# A nanobody on the surface of a TfoX family protein

The binder covers a mixed surface on a TfoX family protein from Hyphomicrobiales. Strands and loops present methionines and aromatic rings, with a lysine nearby and an alanine-rich helix to one side. The binder is a nanobody, whose three recognition loops are CDR1, CDR2 and CDR3. All structures and binding effects here are computational predictions, with no experimental measurements behind them.

Target, possibly one domain of the protein: MDDGTIELLREFCEPLGPVAFKRMFGGWGLMAEGRMFALVAGDVLHFKVDDESAGFYEARGLERFAYTTKGGRRTVMSYARAPEEVFDDPDAFAERAQAAIAAARRTALAAAEPRRRARRPAFPVE

Starting nanobody: QVQLQESGGGLVQPGGSLRLSCAASGTAFSRHIMGWYRQAPGKERELVASILSDVLTTYAESVEGRFTISRDNVKNTLYLQMNSLKPEDTAMYYCRDIDTNSWGQGTQVTVSS

Backbone model:
Amino acid sequence: MDDGTIELLREFCEPLGPVAFKRMFGGWGLMAEGRMFALVAGDVLHFKVDDESAGFYEARGLERFAYTTKGGRRTVMSYARAPEEVFDDPDAFAERAQAAIAAARRTALAAAEPRRRARRPAFPVE
Amino acid sequence: QVQLQESGGGLVQPGGSLRLSCAASGTAFSRHIMGWYRQAPGKERELVASILSDVLTTYAESVEGRFTISRDNVKNTLYLQMNSLKPEDTAMYYCRDIDTNSWGQGTQVTVSS
């Protein structure tokens, strides 16, 4: 992805609050709140997805980033190709980026969540 | 709950080798971007290496050519092979899940004659 496009993405990120652009994997990782929410790899922008947000991308045929391990097992990462409109419309970019930041938050909360406590029976029970 | 447990640190002579392991518990390891970080006394924690796939990795300039990051998605384990170790590699080494900002407790590497 050329420097002009990365500079455009920096501008589109300004309304999102603090976003760090980290050079990674021959491209860029975009981080908010200490978590990655977007990835530029192979000159393609991808946004973090989870089960709640995946429907948007599936409905539009936007594929997730996937790779094959040395053992032949295919792994599908939690990142999906951005819709082309985000490059021409800063509001569309902000909407997708905020959804990605929210997906990263939900993923982190699920990873940190303790087992649910069993509910104590309300008194009186019987 | 995801937990990260590092192992494999220790005392080694300059020019020696160590292999660090990070065991991840939880169901999402294979779908997440993982990294190794280190912190030397009095310094900030810095990225050492990160991995998306077998061929999409990133290394700090100071370790490139000497260290190799890898992952085993069957065992849910992240590795760091450290060769040609130098005294300036002395630090606490941390495993990180970059997607969730989760950290292990660290393993000490000391390179000293």

Numbering is sequential along each chain and follows no antibody scheme. Every replacement is in the binder, and each trial modifies the running best, initially the starting nanobody.

## The binder loops around target F25 and M36

Trial 1 makes I51L+R96K+I98R. Binder I51 grazes target F25, R96 hydrogen-bonds to the backbone of target G34, and I98 packs against target M36 and pairs with it through a backbone hydrogen bond. The combination is predicted to be strongly deleterious. No reliable pose emerges, so blame cannot be assigned, although a long cation may fit poorly among the target's methionines.

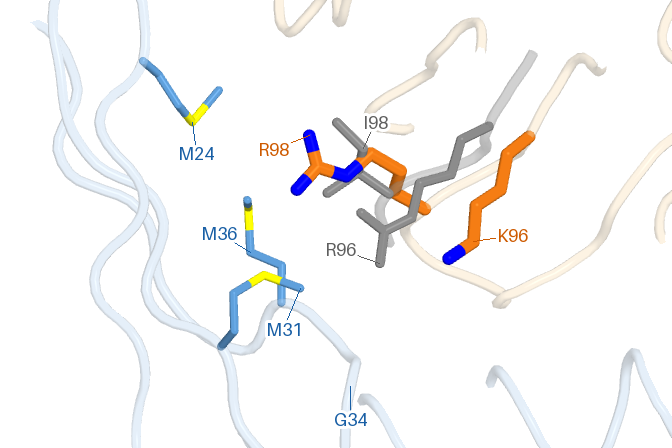
I98R and R96K near target M24, M31, G34 and M36, with old side chains in gray, new ones in orange and target residues in blue. Only one of the repeated predictions is pictured each time, with dashes for its possible hydrogen bonds; only those that persist from model to model count as bonds in the text.

Trial 2 makes H32W+L52W+I98Y. Besides the I98 contacts, this involves binder H32, which brushes target K48, M77, S78 and T107, and L52, which rests on target F25, L39 and F65. Predicted binding is much weaker. The variant has no dependable pose, perhaps because the larger rings crowd the interface.

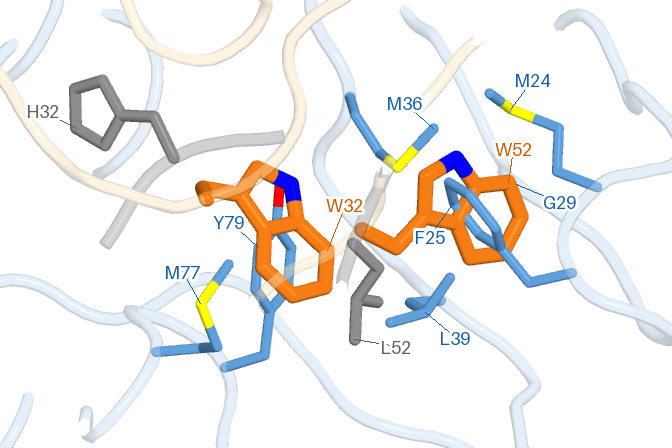
L52W and H32W overlaid near target F25, M36, L39, M77 and Y79.

Trial 3 replaces the lightly touching histidine alone, with H32D. The variant is a poorer predicted binder. D32 makes no lasting contact, and binder L52, N73 and I98 lose, respectively, packing on target L39, a hydrogen bond to target Y67 and backbone pairing with target M36. The histidine may help seat the loops.

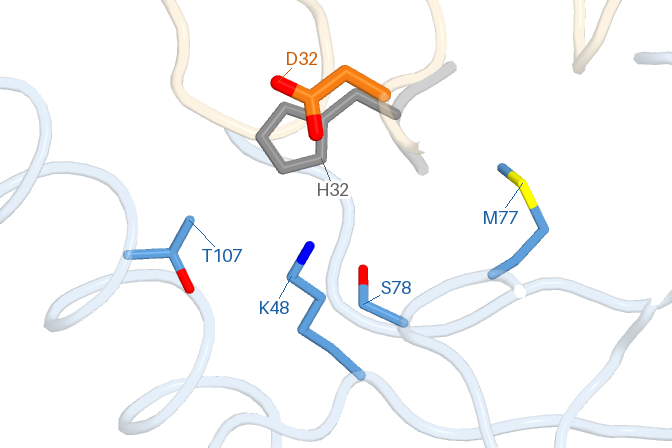
H32D near target K48, M77, S78 and T107.

Trial 4 makes I98D, in the CDR3 residue lying against target M36. It is predicted to be beneficial and becomes the running best. D98 keeps the backbone pairing but packs on target M31 instead, while binder L52 gains target Y67 and binder T58 gains target M24. Aspartate is no obvious partner for methionine, so the gain may come from a small adjustment of the whole binder.

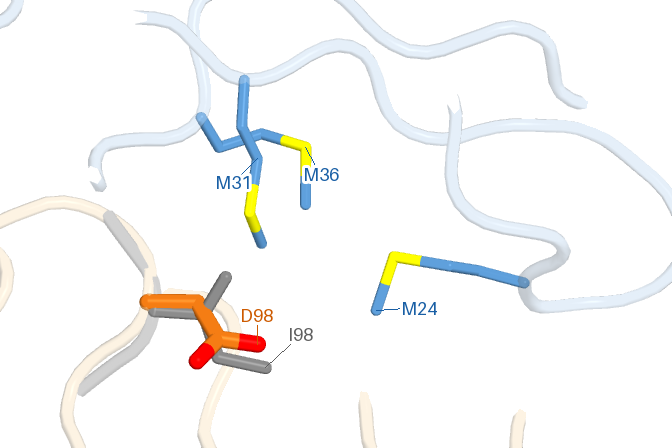
I98D beside target M24, M31 and M36.

Trial 5 makes R31K+V55R+D98I. Binder R31 skims target V76, M77 and S78, V55 has no persistent partner, and D98 contacts target M31 and M36. The set is predicted to be neutral, and the running best stands. K31 and R55 engage no more than their predecessors, and I98 again packs on target M36. Either residue seems workable at binder position 98, though opposing effects could cancel.

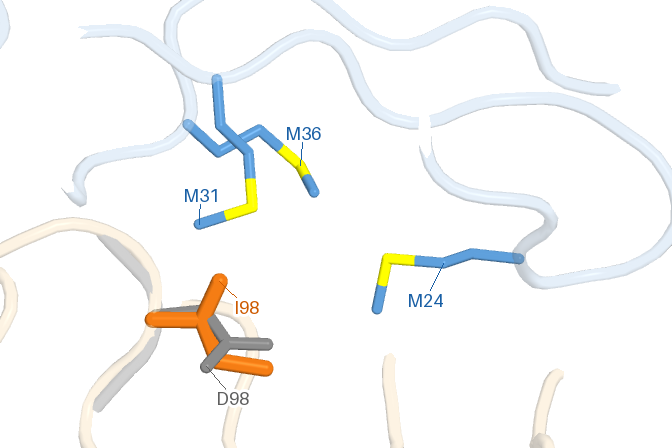
D98I beside target M24, M31 and M36.

## The rim near target Y67 and S78

Trial 6 makes S30D+I51T+T100V. Binder S30 lightly touches target Y67, T75 and M77, I51 grazes target F25, and T100 packs on the target helix at T107 and A108. The variant is expected to be a much weaker binder. V100 adds target A111 and binder D54 reaches target T69, but binder L52 and N73 both release target Y67. That loss may outweigh the extra packing; no single replacement is isolated.

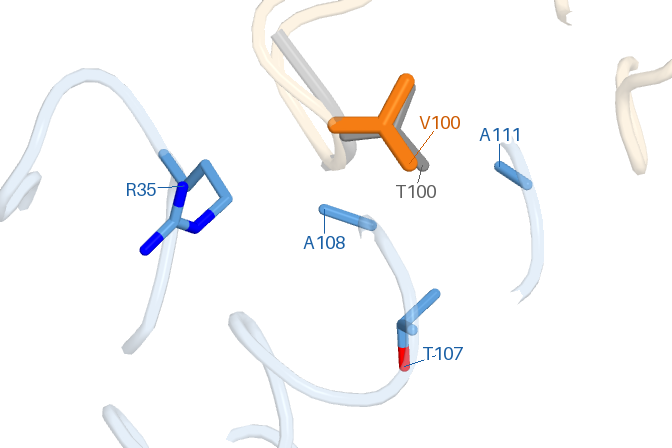
T100V near target R35, T107, A108 and A111.

Trial 7 makes R31S+T58S. Binder R31 skims target V76 to S78, while T58 packs on target M24 and hydrogen-bonds to the backbone of target F25. The pair is predicted to destabilize the complex severely. With no trustworthy pose, there are no contacts to explain why.

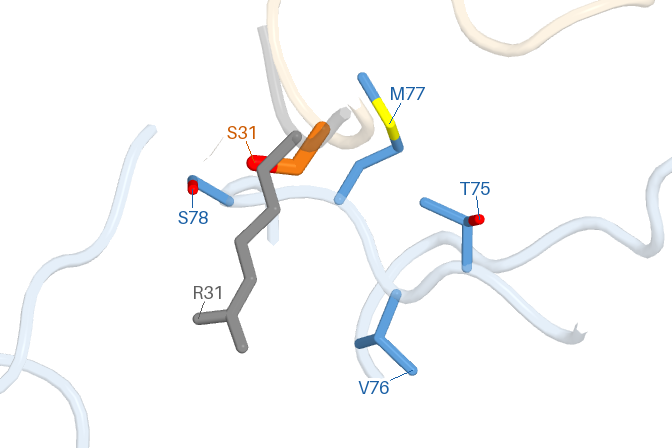
R31S overlaid near target T75, V76, M77 and S78.

Trial 8 makes V55T+T58S+D98I, changing the uncontacted V55, the threonine at target M24 and F25, and the aspartate at target M31 and M36. Predicted binding is weaker. T55 finds no partner, I98 packs on target M36, and S58 packs on target M24 and F25 without the hydrogen bond. Target Y67 loses binder L52 but gains a backbone hydrogen bond from binder S30. Threonine's methyl group may help orient the hydroxyl at position 58.

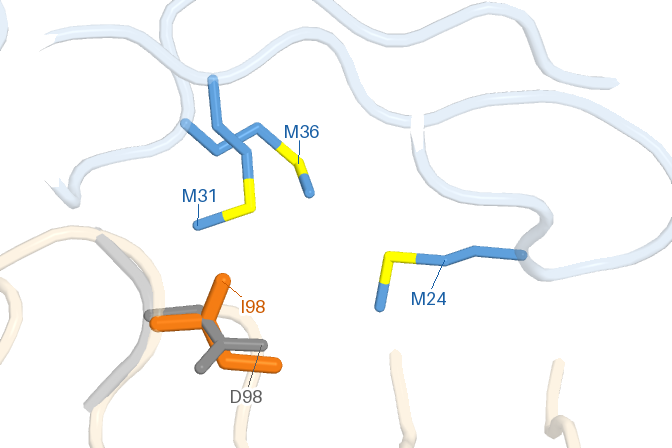
D98I among target M24, M31 and M36.

Trial 9 makes D54P+V55T. Binder D54 packs on target K70 and hydrogen-bonds to its backbone, while V55 has no steady contact. The pair is predicted to stabilize the complex and is carried forward. P54 lies against target Y67, which binder L52 releases, and T55 stays free. Binder R31 and D99 gain hydrogen bonds to target S78, and binder V74 meets target R73. Proline plausibly stiffens CDR2 and suits the aromatic ring, though T55 may contribute.

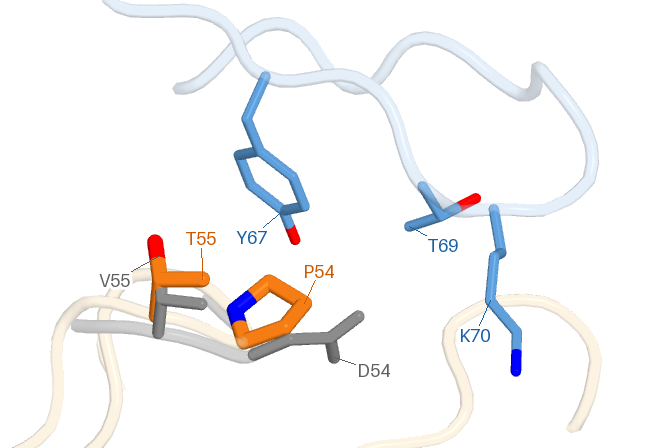
D54P and V55T near target Y67, T69 and K70.

Trial 10 makes P54V+D99N. Binder P54 rests on target Y67; D99 forms a salt bridge with target K48, hydrogen-bonds to target S78 and Y79, and packs on Y79. The variant is a far poorer predicted binder. Its pose is uncertain. Asparagine cannot form the salt bridge and valine lacks proline's constraint, so either could be responsible.

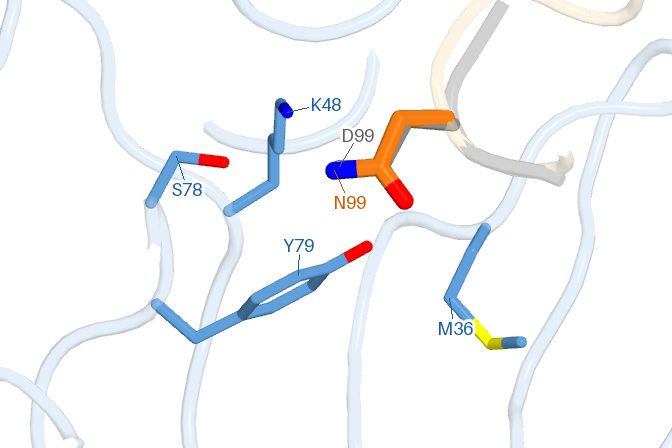
D99N overlaid near target M36, K48, S78 and Y79.

## The nonpolar patch and target M77

Trial 11 makes R31A+L56M+D98I. Binder R31 hydrogen-bonds through its backbone to target S78, L56 packs on target F25 and F65, and D98 contacts target M31 and M36. The variant is expected to be a stronger binder and becomes the running best. A31 keeps the bonds to target S78 and packs on target M77, M56 also reaches target A41, and I98 covers both target M31 and M36. Better nonpolar fit is a likely reason, with the credit undivided.

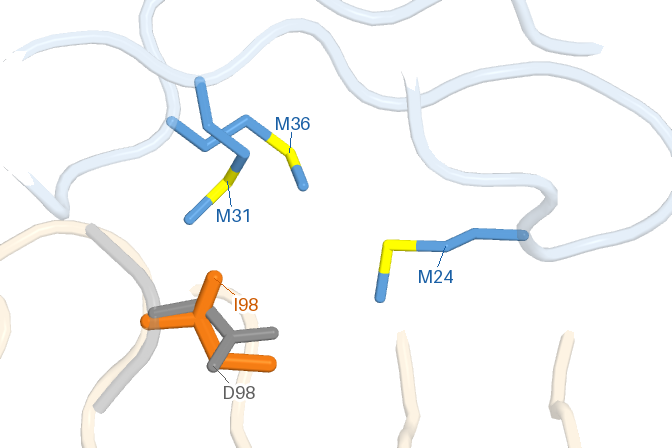
D98I next to target M24, M31 and M36.

Trial 12 makes A31L+L52Y. Binder A31 sits against target M77 and S78, and L52 against target F25, L39, F65 and M77. Predicted binding is far weaker. Y52 keeps the same partners, but L31 loses target M77 and the backbone-to-backbone bond with target S78. Binder I33 leaves target L39, and I98 leaves target M31. The added bulk may prop the surfaces apart.

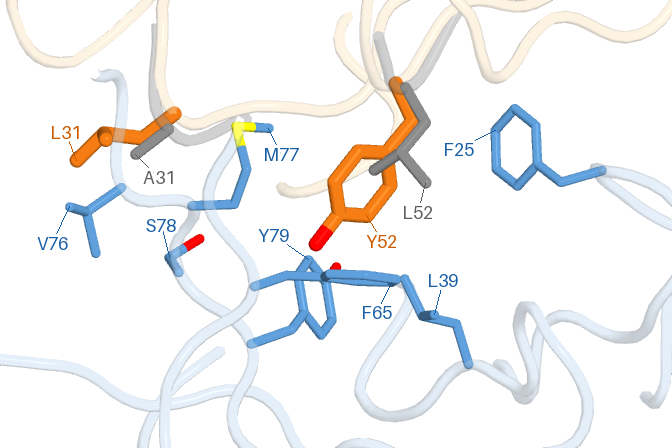
L52Y and A31L near target F25, L39, F65, M77 and S78.

Trial 13 makes S53Y+T100F. Binder S53 packs on target Y67, and T100 on target T107, A108 and A111. The pair is predicted to be highly deleterious. Y53 keeps its partner, but F100 loses target A108. Binder S30 and N101 gain hydrogen bonds to target Y67 and G34, yet A31 loses its bonds to target S78 and I33 leaves target L39. Large rings at the edges may tilt the binder.

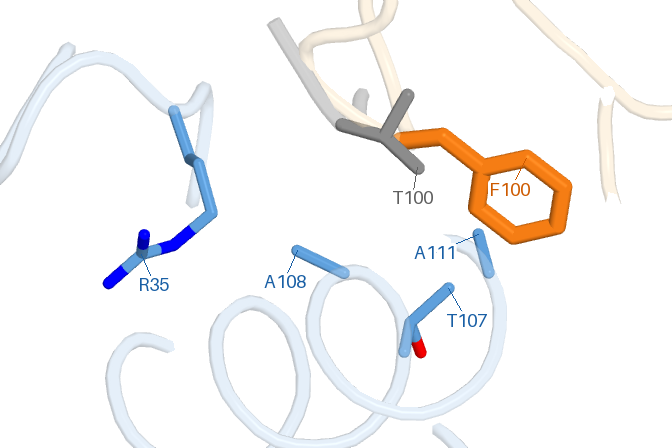
T100F near target R35, T107, A108 and A111.

Trial 14 makes I33Q, where the isoleucine nestles among target F25, M36, L39 and Y79. This is predicted to destabilize the complex greatly. Q33 hydrogen-bonds to target Y79 but loses target L39, and the bonds from binder I98 to target M36 and binder D99 to target S78 disappear. One new hydrogen bond probably cannot repay placing an amide in this greasy site.

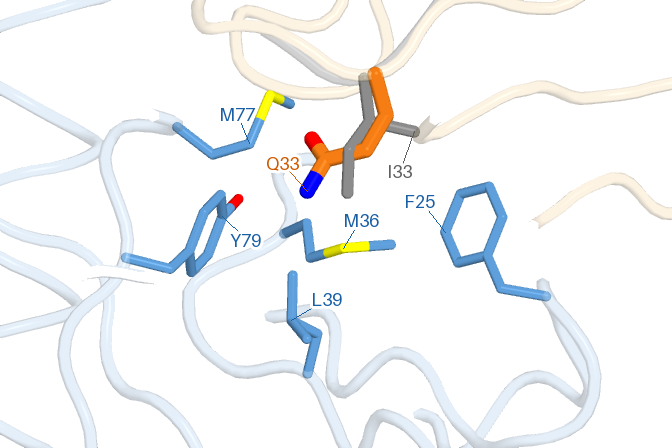
I33Q among target F25, M36, L39, M77 and Y79.

Trial 15 makes A31R+I33V+T58S. Binder A31 touches target M77 and S78, I33 occupies the nonpolar site, and T58 bonds to the backbone of target F25. The variant is expected to be a much weaker binder. It adopts a different pose, with R31 on target R106, V33 on target Q98, and S58 scarcely touching. Earlier running bests carry R31, so trimming positions 33 and 58 is the likelier, though unproven, cause.

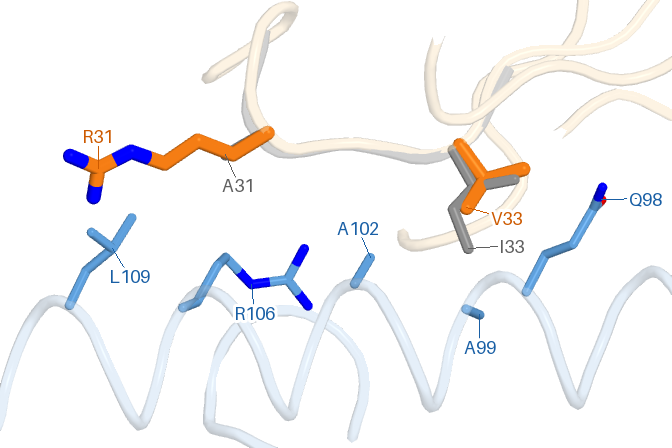
I33V and A31R overlaid near target Q98, A102 and R106.

## The flanks of CDR1 and CDR2

Trial 16 makes H32L, replacing the histidine that brushes target K48, M77, S78 and T107. The result is a far poorer predicted binder. L32 only grazes target M77. Binder S30 gains a backbone hydrogen bond to target Y67, but A31 loses its hold on target M77 and S78. As with H32D, the damage spreads to other residues, suggesting that histidine supports the loop arrangement.

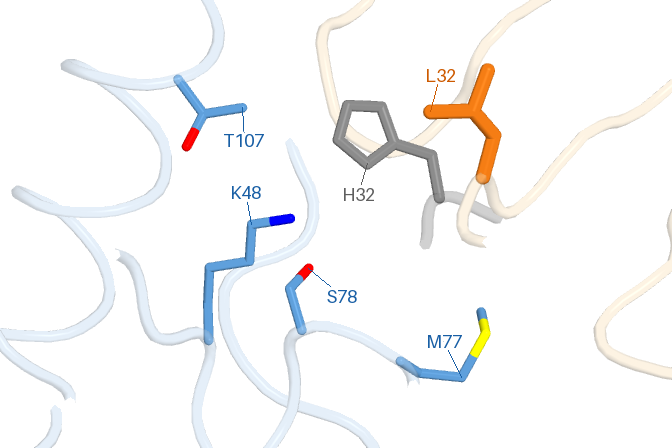
H32L near target K48, M77, S78 and T107.

Trial 17 makes T58E, at the threonine bonded to the backbone of target F25. It is predicted to be deleterious. E58 also bonds to that backbone and packs on the residue, but binder M56 loses target A41. The contacts explain little, though a longer, charged side chain may be costly beside this nonpolar patch.

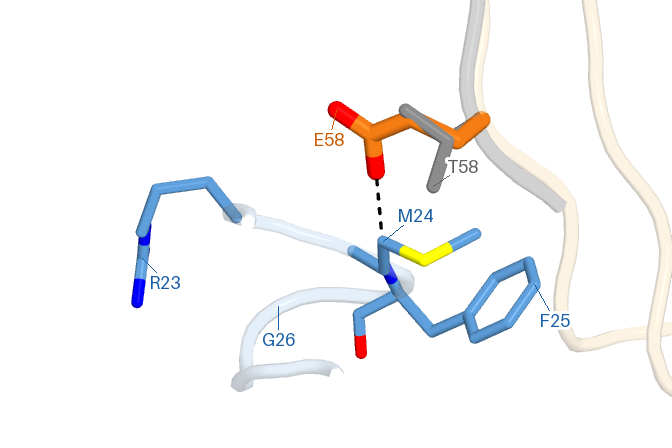
T58E near target R23, M24, F25 and G26.

Trial 18 makes P54Q, replacing the proline on target Y67. Predicted binding is much weaker. Q54 has no stable partner, binder I33 loses target L39, and I98 loses its backbone pairing with target M36. This isolated replacement supports the inference that proline helps position the binder.

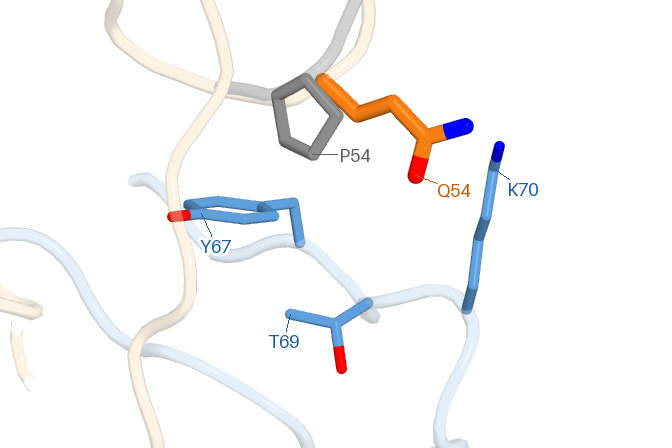
P54Q near target Y67, T69 and K70.

## The whole interface

The overall best comes from trial 11. It differs from the start by R31A+D54P+V55T+L56M, with position 98 back at isoleucine. Its interface is modelled with confidence, and its predicted binding is far stronger than that of the starting nanobody.

Final nanobody: QVQLQESGGGLVQPGGSLRLSCAASGTAFSAHIMGWYRQAPGKERELVASILSPTMTTYAESVEGRFTISRDNVKNTLYLQMNSLKPEDTAMYYCRDIDTNSWGQGTQVTVSS

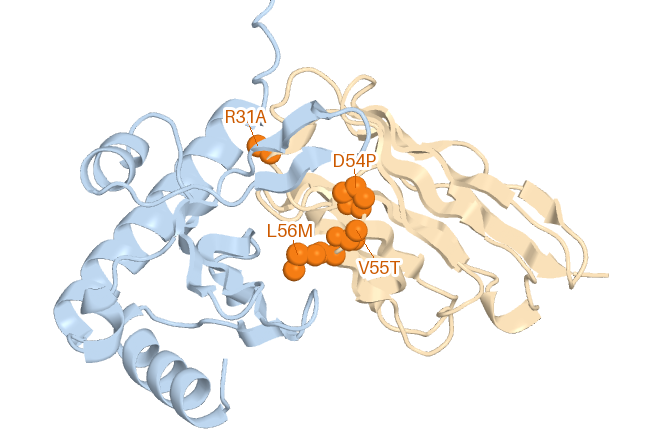
The final complex, with the target in pale blue, the binder in pale orange and side chains that differ from the start as orange spheres.

The predictions favor medium-sized nonpolar side chains at the centre: binder I33, L52 and M56 over the patch formed by target F25, M36, L39, A41, F65 and Y79. Around it, they favor proline at binder 54 against target Y67, histidine at 32, and threonine at 58 bonding to the backbone of target F25. Binder 98 pairs with the backbone of target M36 as either isoleucine or aspartate.

Other features of the favored design are supported only by combined replacements: a small A31 against target M77 and S78, an acidic D99 facing target K48, R96 bonding to target G34, and a compact T100 on the helix. The predictions argue against a polar side chain at binder 33, against giving up H32 or P54, and against combinations that add bulky aromatics or shorten T58 to serine. A new local contact is of little predicted value when the central packing or the backbone bonds to target M36 and S78 are lost with it.